Engineer: The target is ribosomal protein S18-alanine N-acetyltransferase from a Kordiimonadaceae bacterium.

Target sequence: MIKTPKIIVDVMGVESTRILAEIYSEAFKNMPEQKWGFSELFELFSIRETISFVICLDAKPIGFALLRILADEGEIITFCILPKWCNNGYGKILLERIVDILKKRSIKKLFLEVRENNKVAIKLYNNCSFKVIGRRKKYYKNNQAEKIDALVMQYQFIK

Starting minibinder: NLANMSKAALKALMSILRAILKAIKEASSKTSDPDEKRELRELFEEVTELFEEAYREFRKALQ

In silico complex, binder last:
Amino acid sequence: MIKTPKIIVDVMGVESTRILAEIYSEAFKNMPEQKWGFSELFELFSIRETISFVICLDAKPIGFALLRILADEGEIITFCILPKWCNNGYGKILLERIVDILKKRSIKKLFLEVRENNKVAIKLYNNCSFKVIGRRKKYYKNNQAEKIDALVMQYQFIK
Amino acid sequence: NLANMSKAALKALMSILRAILKAIKEASSKTSDPDEKRELRELFEEVTELFEEAYREFRKALQ
């Protein structure tokens, strides 16, 4: 009997640190300027401010988003799907679940920053009703990289 | 072996491990002793490994 793949999004906290570190390491292995490991993720977690959303396919964690929540606003700090599962719609599913959950928590705005040259991520965010609301100039990477601006994008929740 | 635990037992274990991990994180935040911080991070890492195993088994049991 063939079963439909089961997709679950769990909301977690500091207990997800190892799960996140494993996904992050694989997702960003070819981007040395993205050097978060277990220790960096451990330090990022705050019981009151930081939460994670972990997306699982058939019991396997395949991606996550790390958010900071302050008052009625949220920020996506990191968003990634394992490369094997990219371009299969799981990023959209994860974002939609985040929006649904945050709506129930009376969040009014959800924002993020994305490098302007990350066309895949920008398209995904646009498709999920995020809008560009600003730009940060002169984003540097260890004095070696070209200057790359970051776009600030926001999802506006309905009152 | 976590693979032999019931769904209810795994859920209980995850709940206990979550509480322990939060306590270790809080203790790490309160100390300025570098050796103590390192020891707490090592313990945290060991317990998160068990949490991840319990989590994966719990999700399998729900399928």

Analyst: All structures and outcomes here come from computation, with no affinity measured.

Engineer: What does E26D do? The binder's E26, in helix 1, has no steady contact with the target.

Analyst: The modelled interaction is essentially unchanged, so the baseline stays. D26 makes no steady contact either, which probably explains the indifference.

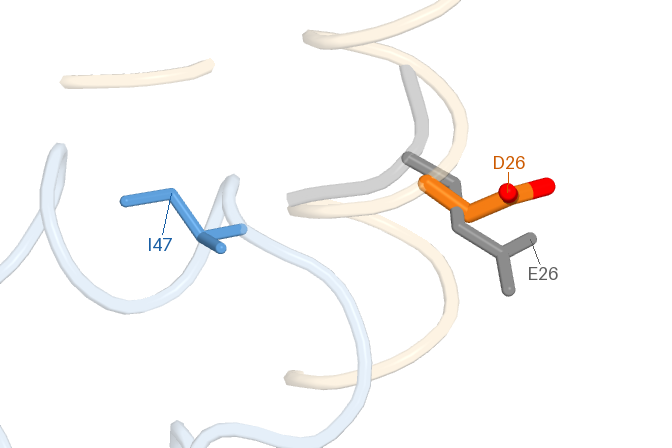
E26D near target I47, with the old side chain gray, the new one orange and target residues blue. The close-ups each come from a single predicted structure, whose polar contacts are dashed; a bond that most other predictions lack is treated as absent in the text.

Engineer: And S29D? That serine, further along helix 1, also lacks a steady partner.

Analyst: The modelled interaction gets stronger, and this becomes the baseline. D29 hydrogen-bonds to target S46. The added bond seems to outweigh the like charge of nearby target E43 and a lost contact between binder Y55 and target P61.

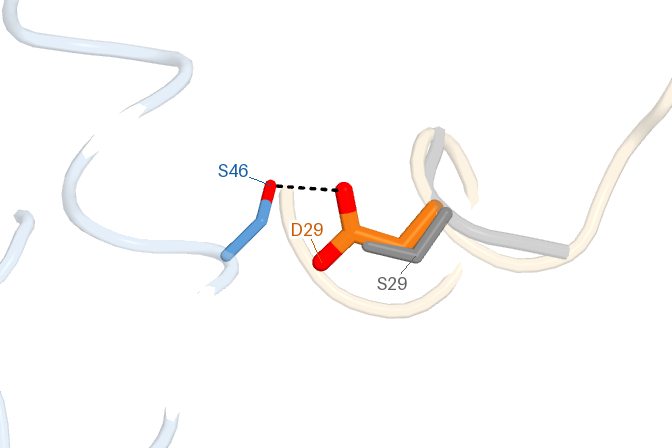
S29D beside target S46.

Engineer: What about L21W+Y55N+R56N? L21 rests against target E15. In helix 2, Y55 hydrogen-bonds to target D10 and packs against D10, M12, I19 and C56, while R56 pairs with target E22 and touches P61.

Analyst: It is a far poorer predicted binder, with no reliable placement on the target. Losing the tyrosine's broad packing could be responsible, but the three mutations cannot be separated here.

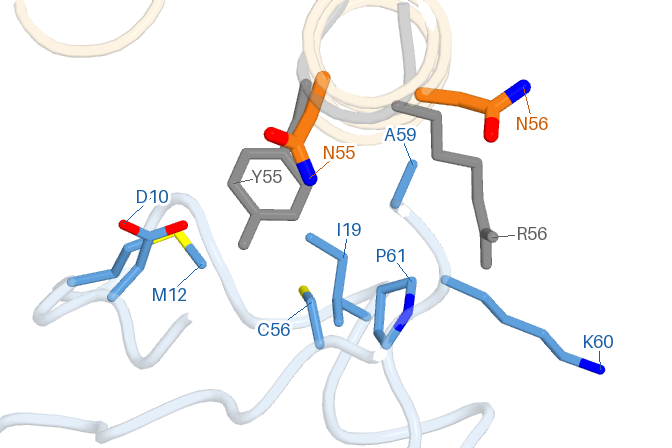
Y55N and R56N overlaid on the baseline pose, near target D10, M12, I19, C56 and P61.

Engineer: How does R41F fare? In helix 2, R41 lies against target F38, S39 and F42 and hydrogen-bonds to S39.

Analyst: This gives a better predicted binder and is carried forward. F41 touches the same residues without the hydrogen bond, and a ring probably suits the two phenylalanines better than a charged group. Around target R18, binder E45 and T48 gain hydrogen bonds, while T48 loses its packing and E52 its salt bridge.

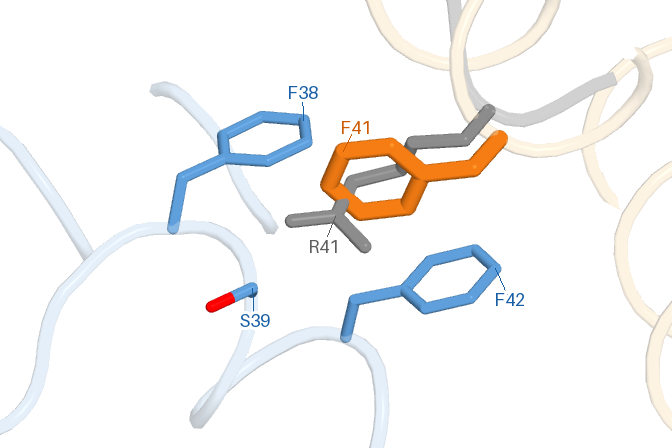
R41F with target F38, S39 and F42.

Engineer: Take K25Q+F44D+E52N. K25 contacts target V14, F42, F45 and S46, hydrogen-bonding to S46 and the F42 backbone. F44 sits against target V14, T17, F38 and F42, and E52 against target R18 and I19, near E22.

Analyst: The modelled interaction gets much weaker. The binder adopts a different pose, where Q25 and D44 have no steady partners and N52 hydrogen-bonds to target R68. Putting an acid into a hydrophobic patch is one plausible cause among the three changes.

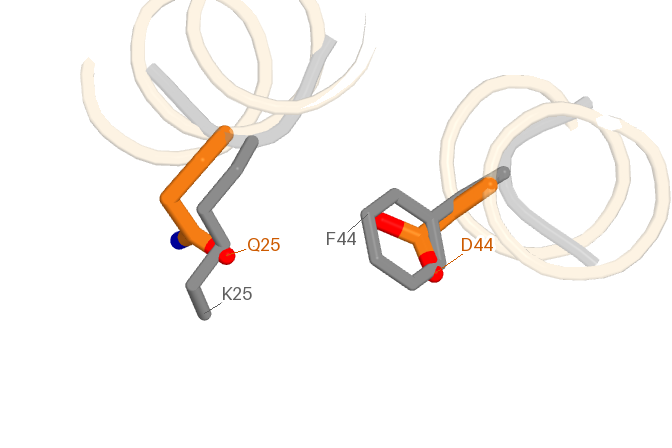
K25Q and F44D, with the old binder overlaid on the new pose and no target residue close enough to draw.

Engineer: What happens with D29Y+F41L+Y55I? D29 bonds to target S46, F41 covers target F38, S39 and F42, and Y55 has its contacts around target D10.

Analyst: Predicted binding falls sharply, and no dependable pose emerges. Two aromatic rings and the hydrogen-bonding aspartate go at once, so no single mutation can take the blame.

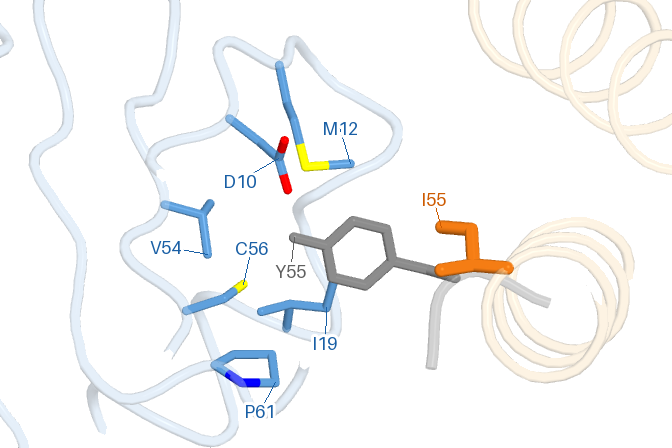
Y55I with target D10, M12, I19 and C56.

Engineer: And F51W? F51 packs against target M12 and E15.

Analyst: The result is a poorer predicted binder, so we keep the baseline. W51 also reaches target I19, but binder K25 trades its contacts with target F45 and S46 for one with I47. The larger ring may nudge the binder at the expense of helix 1.

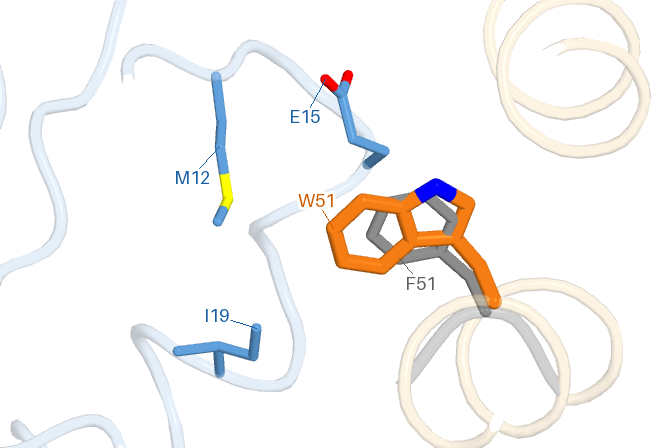
F51W with target M12, E15 and I19.

Engineer: What about T48N+F51W+E52K? T48 hydrogen-bonds to target R18 and touches F38. F51 meets target M12 and E15, and E52 lies on target R18 and I19, close to the like-charged E22.

Analyst: Together they make the modelled interaction stronger, and all three enter the baseline. N48 hydrogen-bonds to the backbone of target E15 and R18, W51 reaches target I19, and K52 forms a salt bridge with target E22. Binder E45 now pairs with target R18. Turning repulsion into attraction at position 52 is a likely contributor, though it is not isolated. Since F51W alone hurt, the gain appears to need one or both companions.

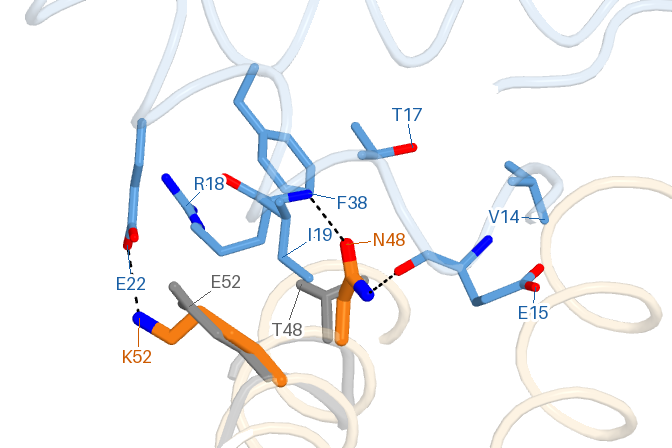
E52K and T48N with target E15, R18, I19, E22 and F38.

Engineer: Consider F44Y+W51Y+K52H. F44 occupies the patch of target V14, T17, F38 and F42, W51 spans target M12, E15 and I19, and K52 pairs with target E22.

Analyst: That variant is a much poorer predicted binder. Y44 hydrogen-bonds to the target V14 backbone but loses T17, Y51 loses target I19, and H52 keeps its packing without the salt bridge. The missing charge pair or the added hydroxyl at 44 might be costly.

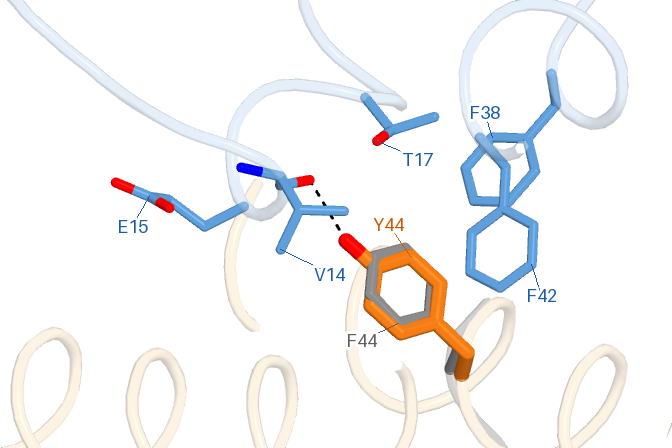
F44Y with target V14, T17, F38 and F42.

Engineer: What does E45L do? E45 forms a salt bridge with target R18 and leans on F38.

Analyst: It makes the modelled interaction far weaker, leaving the binder's placement uncertain. Leucine could in principle pack against the phenylalanine but cannot pair with arginine, which suggests that the acid matters here.

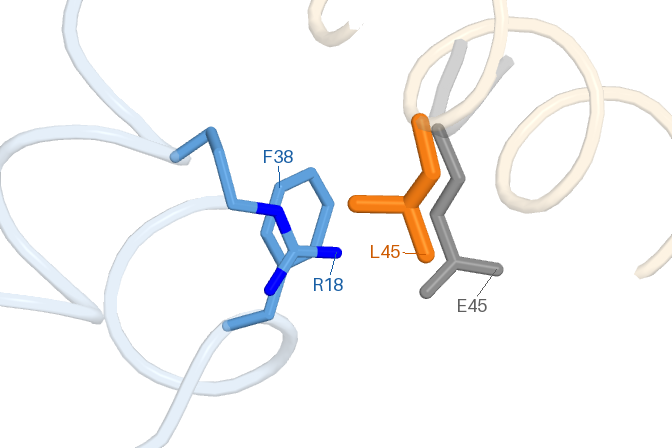
E45L overlaid on the baseline pose, with target R18 and F38.

Engineer: And F44Q+W51A+K60I? F44 and W51 cover their patches around target F42 and M12, while K60 only grazes target A59.

Analyst: Predicted binding drops steeply, and the pose shifts. Q44 and I60 have no steady contacts, A51 just brushes target R68 and L70, and binder K25 loses its hold on target V14, F42 and F45. Removing two large rings probably leaves too little hydrophobic packing.

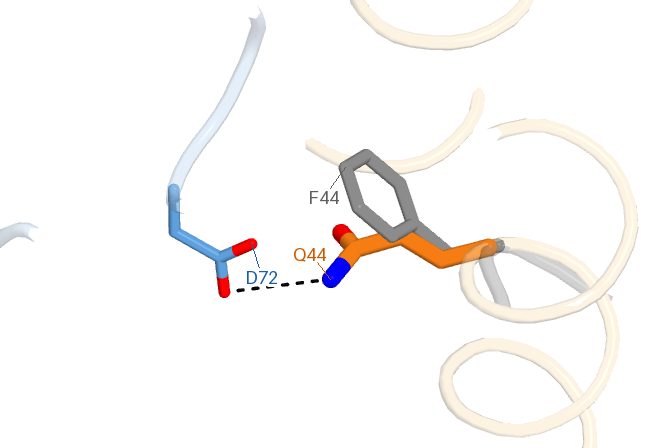
F44Q near target D72, with the old binder overlaid on the new pose.

Engineer: How about K25N? The lysine stretches across target V14, F42, F45 and S46, hydrogen-bonding to F42 and S46.

Analyst: The modelled interaction gets weaker. N25 keeps both hydrogen bonds but stops packing against target F45 and S46, and binder D29 loses its bond to S46. Lysine's length seems useful beyond its polar tip.

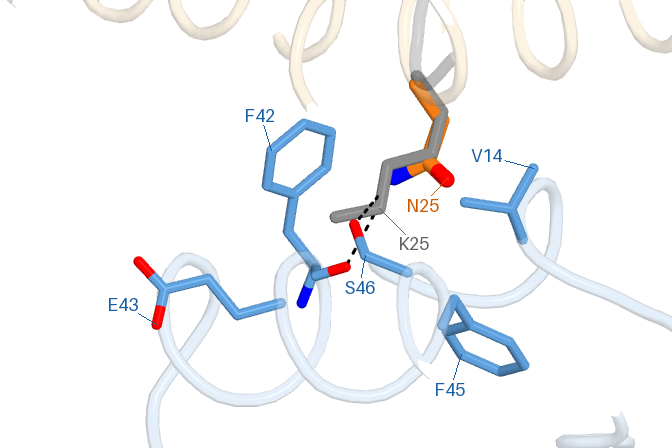
K25N with target V14, F42, F45 and S46.

Engineer: What about F44L, where the ring touches target V14, T17, F38 and F42?

Analyst: A far poorer predicted binder results. L44 retains only target F38 and F42, and binder K25, D29 and L62 each lose a hydrogen bond to the target. Being hydrophobic is apparently insufficient: the ring's size and shape may seat the whole binder.

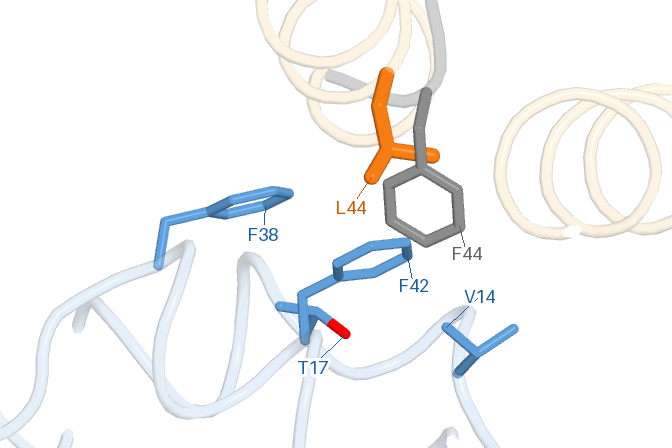
F44L with target V14, T17, F38 and F42.

Engineer: And Y55I by itself? The tyrosine hydrogen-bonds to target D10 and also packs against M12, I19 and C56.

Analyst: The modelled interaction becomes much weaker, with no trustworthy pose. Isoleucine lacks both the flat ring and the hydroxyl, and either could matter. This fits the two earlier variants that replaced Y55.

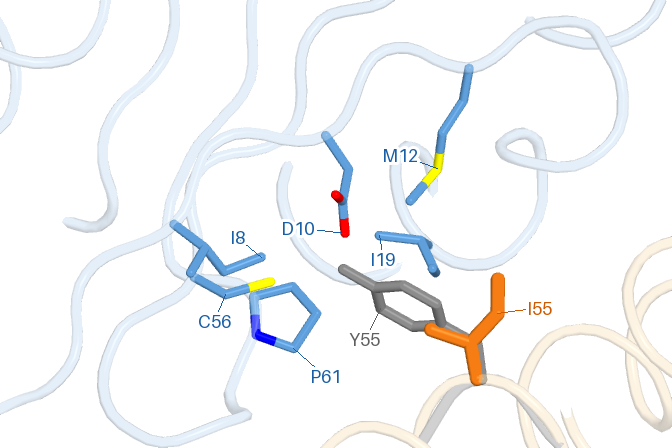
Y55I overlaid on the baseline pose, with target D10, M12, I19 and C56.

Engineer: Take R18Y+N48D+E49D. The binder's R18 pairs with target E15, and N48 bonds to the backbone of target E15 and R18. E49 pairs with target R18, near target E22.

Analyst: It is a much poorer predicted binder, and its position cannot be settled. One salt bridge partner is removed, and aspartate cannot donate hydrogen bonds as asparagine does. Either could contribute.

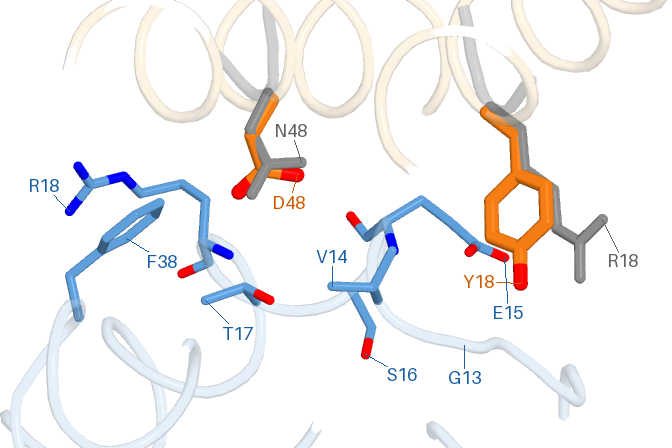
N48D and R18Y overlaid on the baseline pose, with target E15, R18 and F38.

Engineer: What does E49D do alone, given E49's salt bridge with target R18?

Analyst: Predicted binding stays about level, and the baseline stands. D49 keeps the bridge and no longer lies close to target E22. The shorter acid is tolerated, which points to the other two mutations in the previous variant.

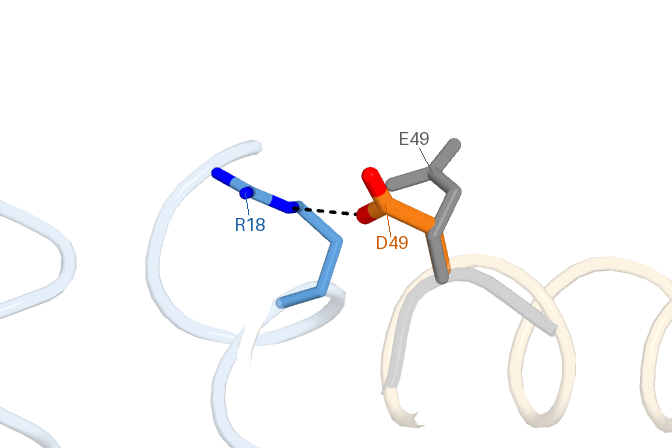
E49D with target R18.

Engineer: And R59E? R59 forms a salt bridge with target D10 and touches I8 and A59.

Analyst: Here the modelled interaction gets far weaker. E59 has no steady contact, and binder Q63 loses target D58. Reversing the charge probably turns attraction to target D10 into repulsion.

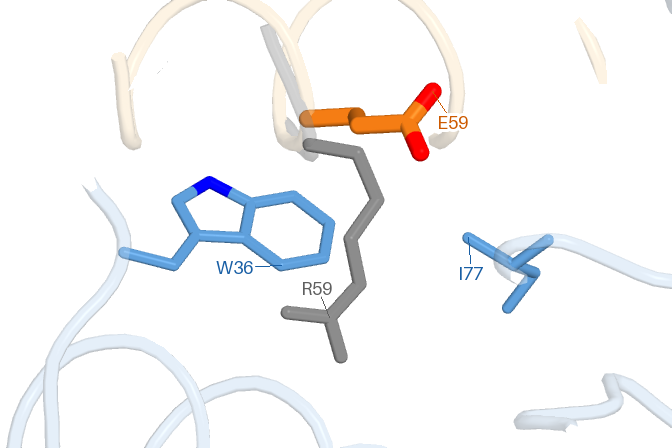
R59E near target W36 and I77, with the old binder overlaid on the new pose.

Engineer: What about W51Y? The tryptophan covers target M12, E15 and I19.

Analyst: It is neither a better nor a poorer predicted binder, so W51 stays. Y51 keeps target M12 and E15, and losing I19 seems to cost little. The earlier drop with F44Y+W51Y+K52H therefore more likely came from positions 44 or 52.

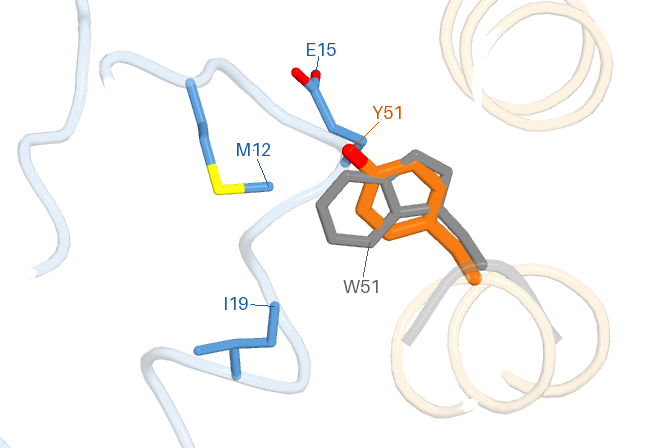
W51Y with target M12, E15 and I19.

Engineer: Which design comes out best overall?

Analyst: The one carrying S29D+R41F+T48N+F51W+E52K, a far better predicted binder than the start, with a confidently modelled interface.

Final sequence: NLANMSKAALKALMSILRAILKAIKEASDKTSDPDEKRELFELFEEVNELWKEAYREFRKALQ

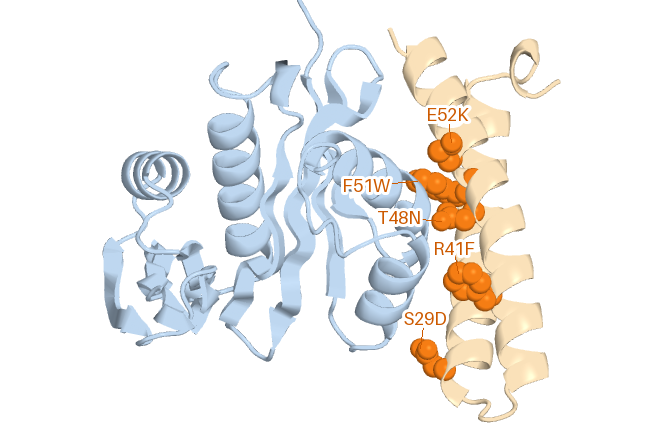
The final complex, with the target pale blue, the binder pale orange and side chains that differ from the start as orange spheres.

Engineer: So what does this target want from a binder?

Analyst: The predictions favor aromatic anchors on helix 2: phenylalanines at 41 and 44 against target F38 and F42, and tyrosine at 55 by target D10, M12 and I19. Position 51 accepts tryptophan or tyrosine in the final setting, although tryptophan hurt when introduced alone.

They also favor matched charges: glutamate at 45 for target R18, with either acid at 49, and arginine at 59 for target D10. Lysine at 52, facing target E22, and asparagine at 48, bonding to the target backbone, are supported only in combination. On helix 1, a long lysine at 25 and an aspartate at 29 engage the region around target S46.

Avoid aliphatic replacements at 44 and 55, losing the acid at 45, shortening 25 and reversing the charge at 59.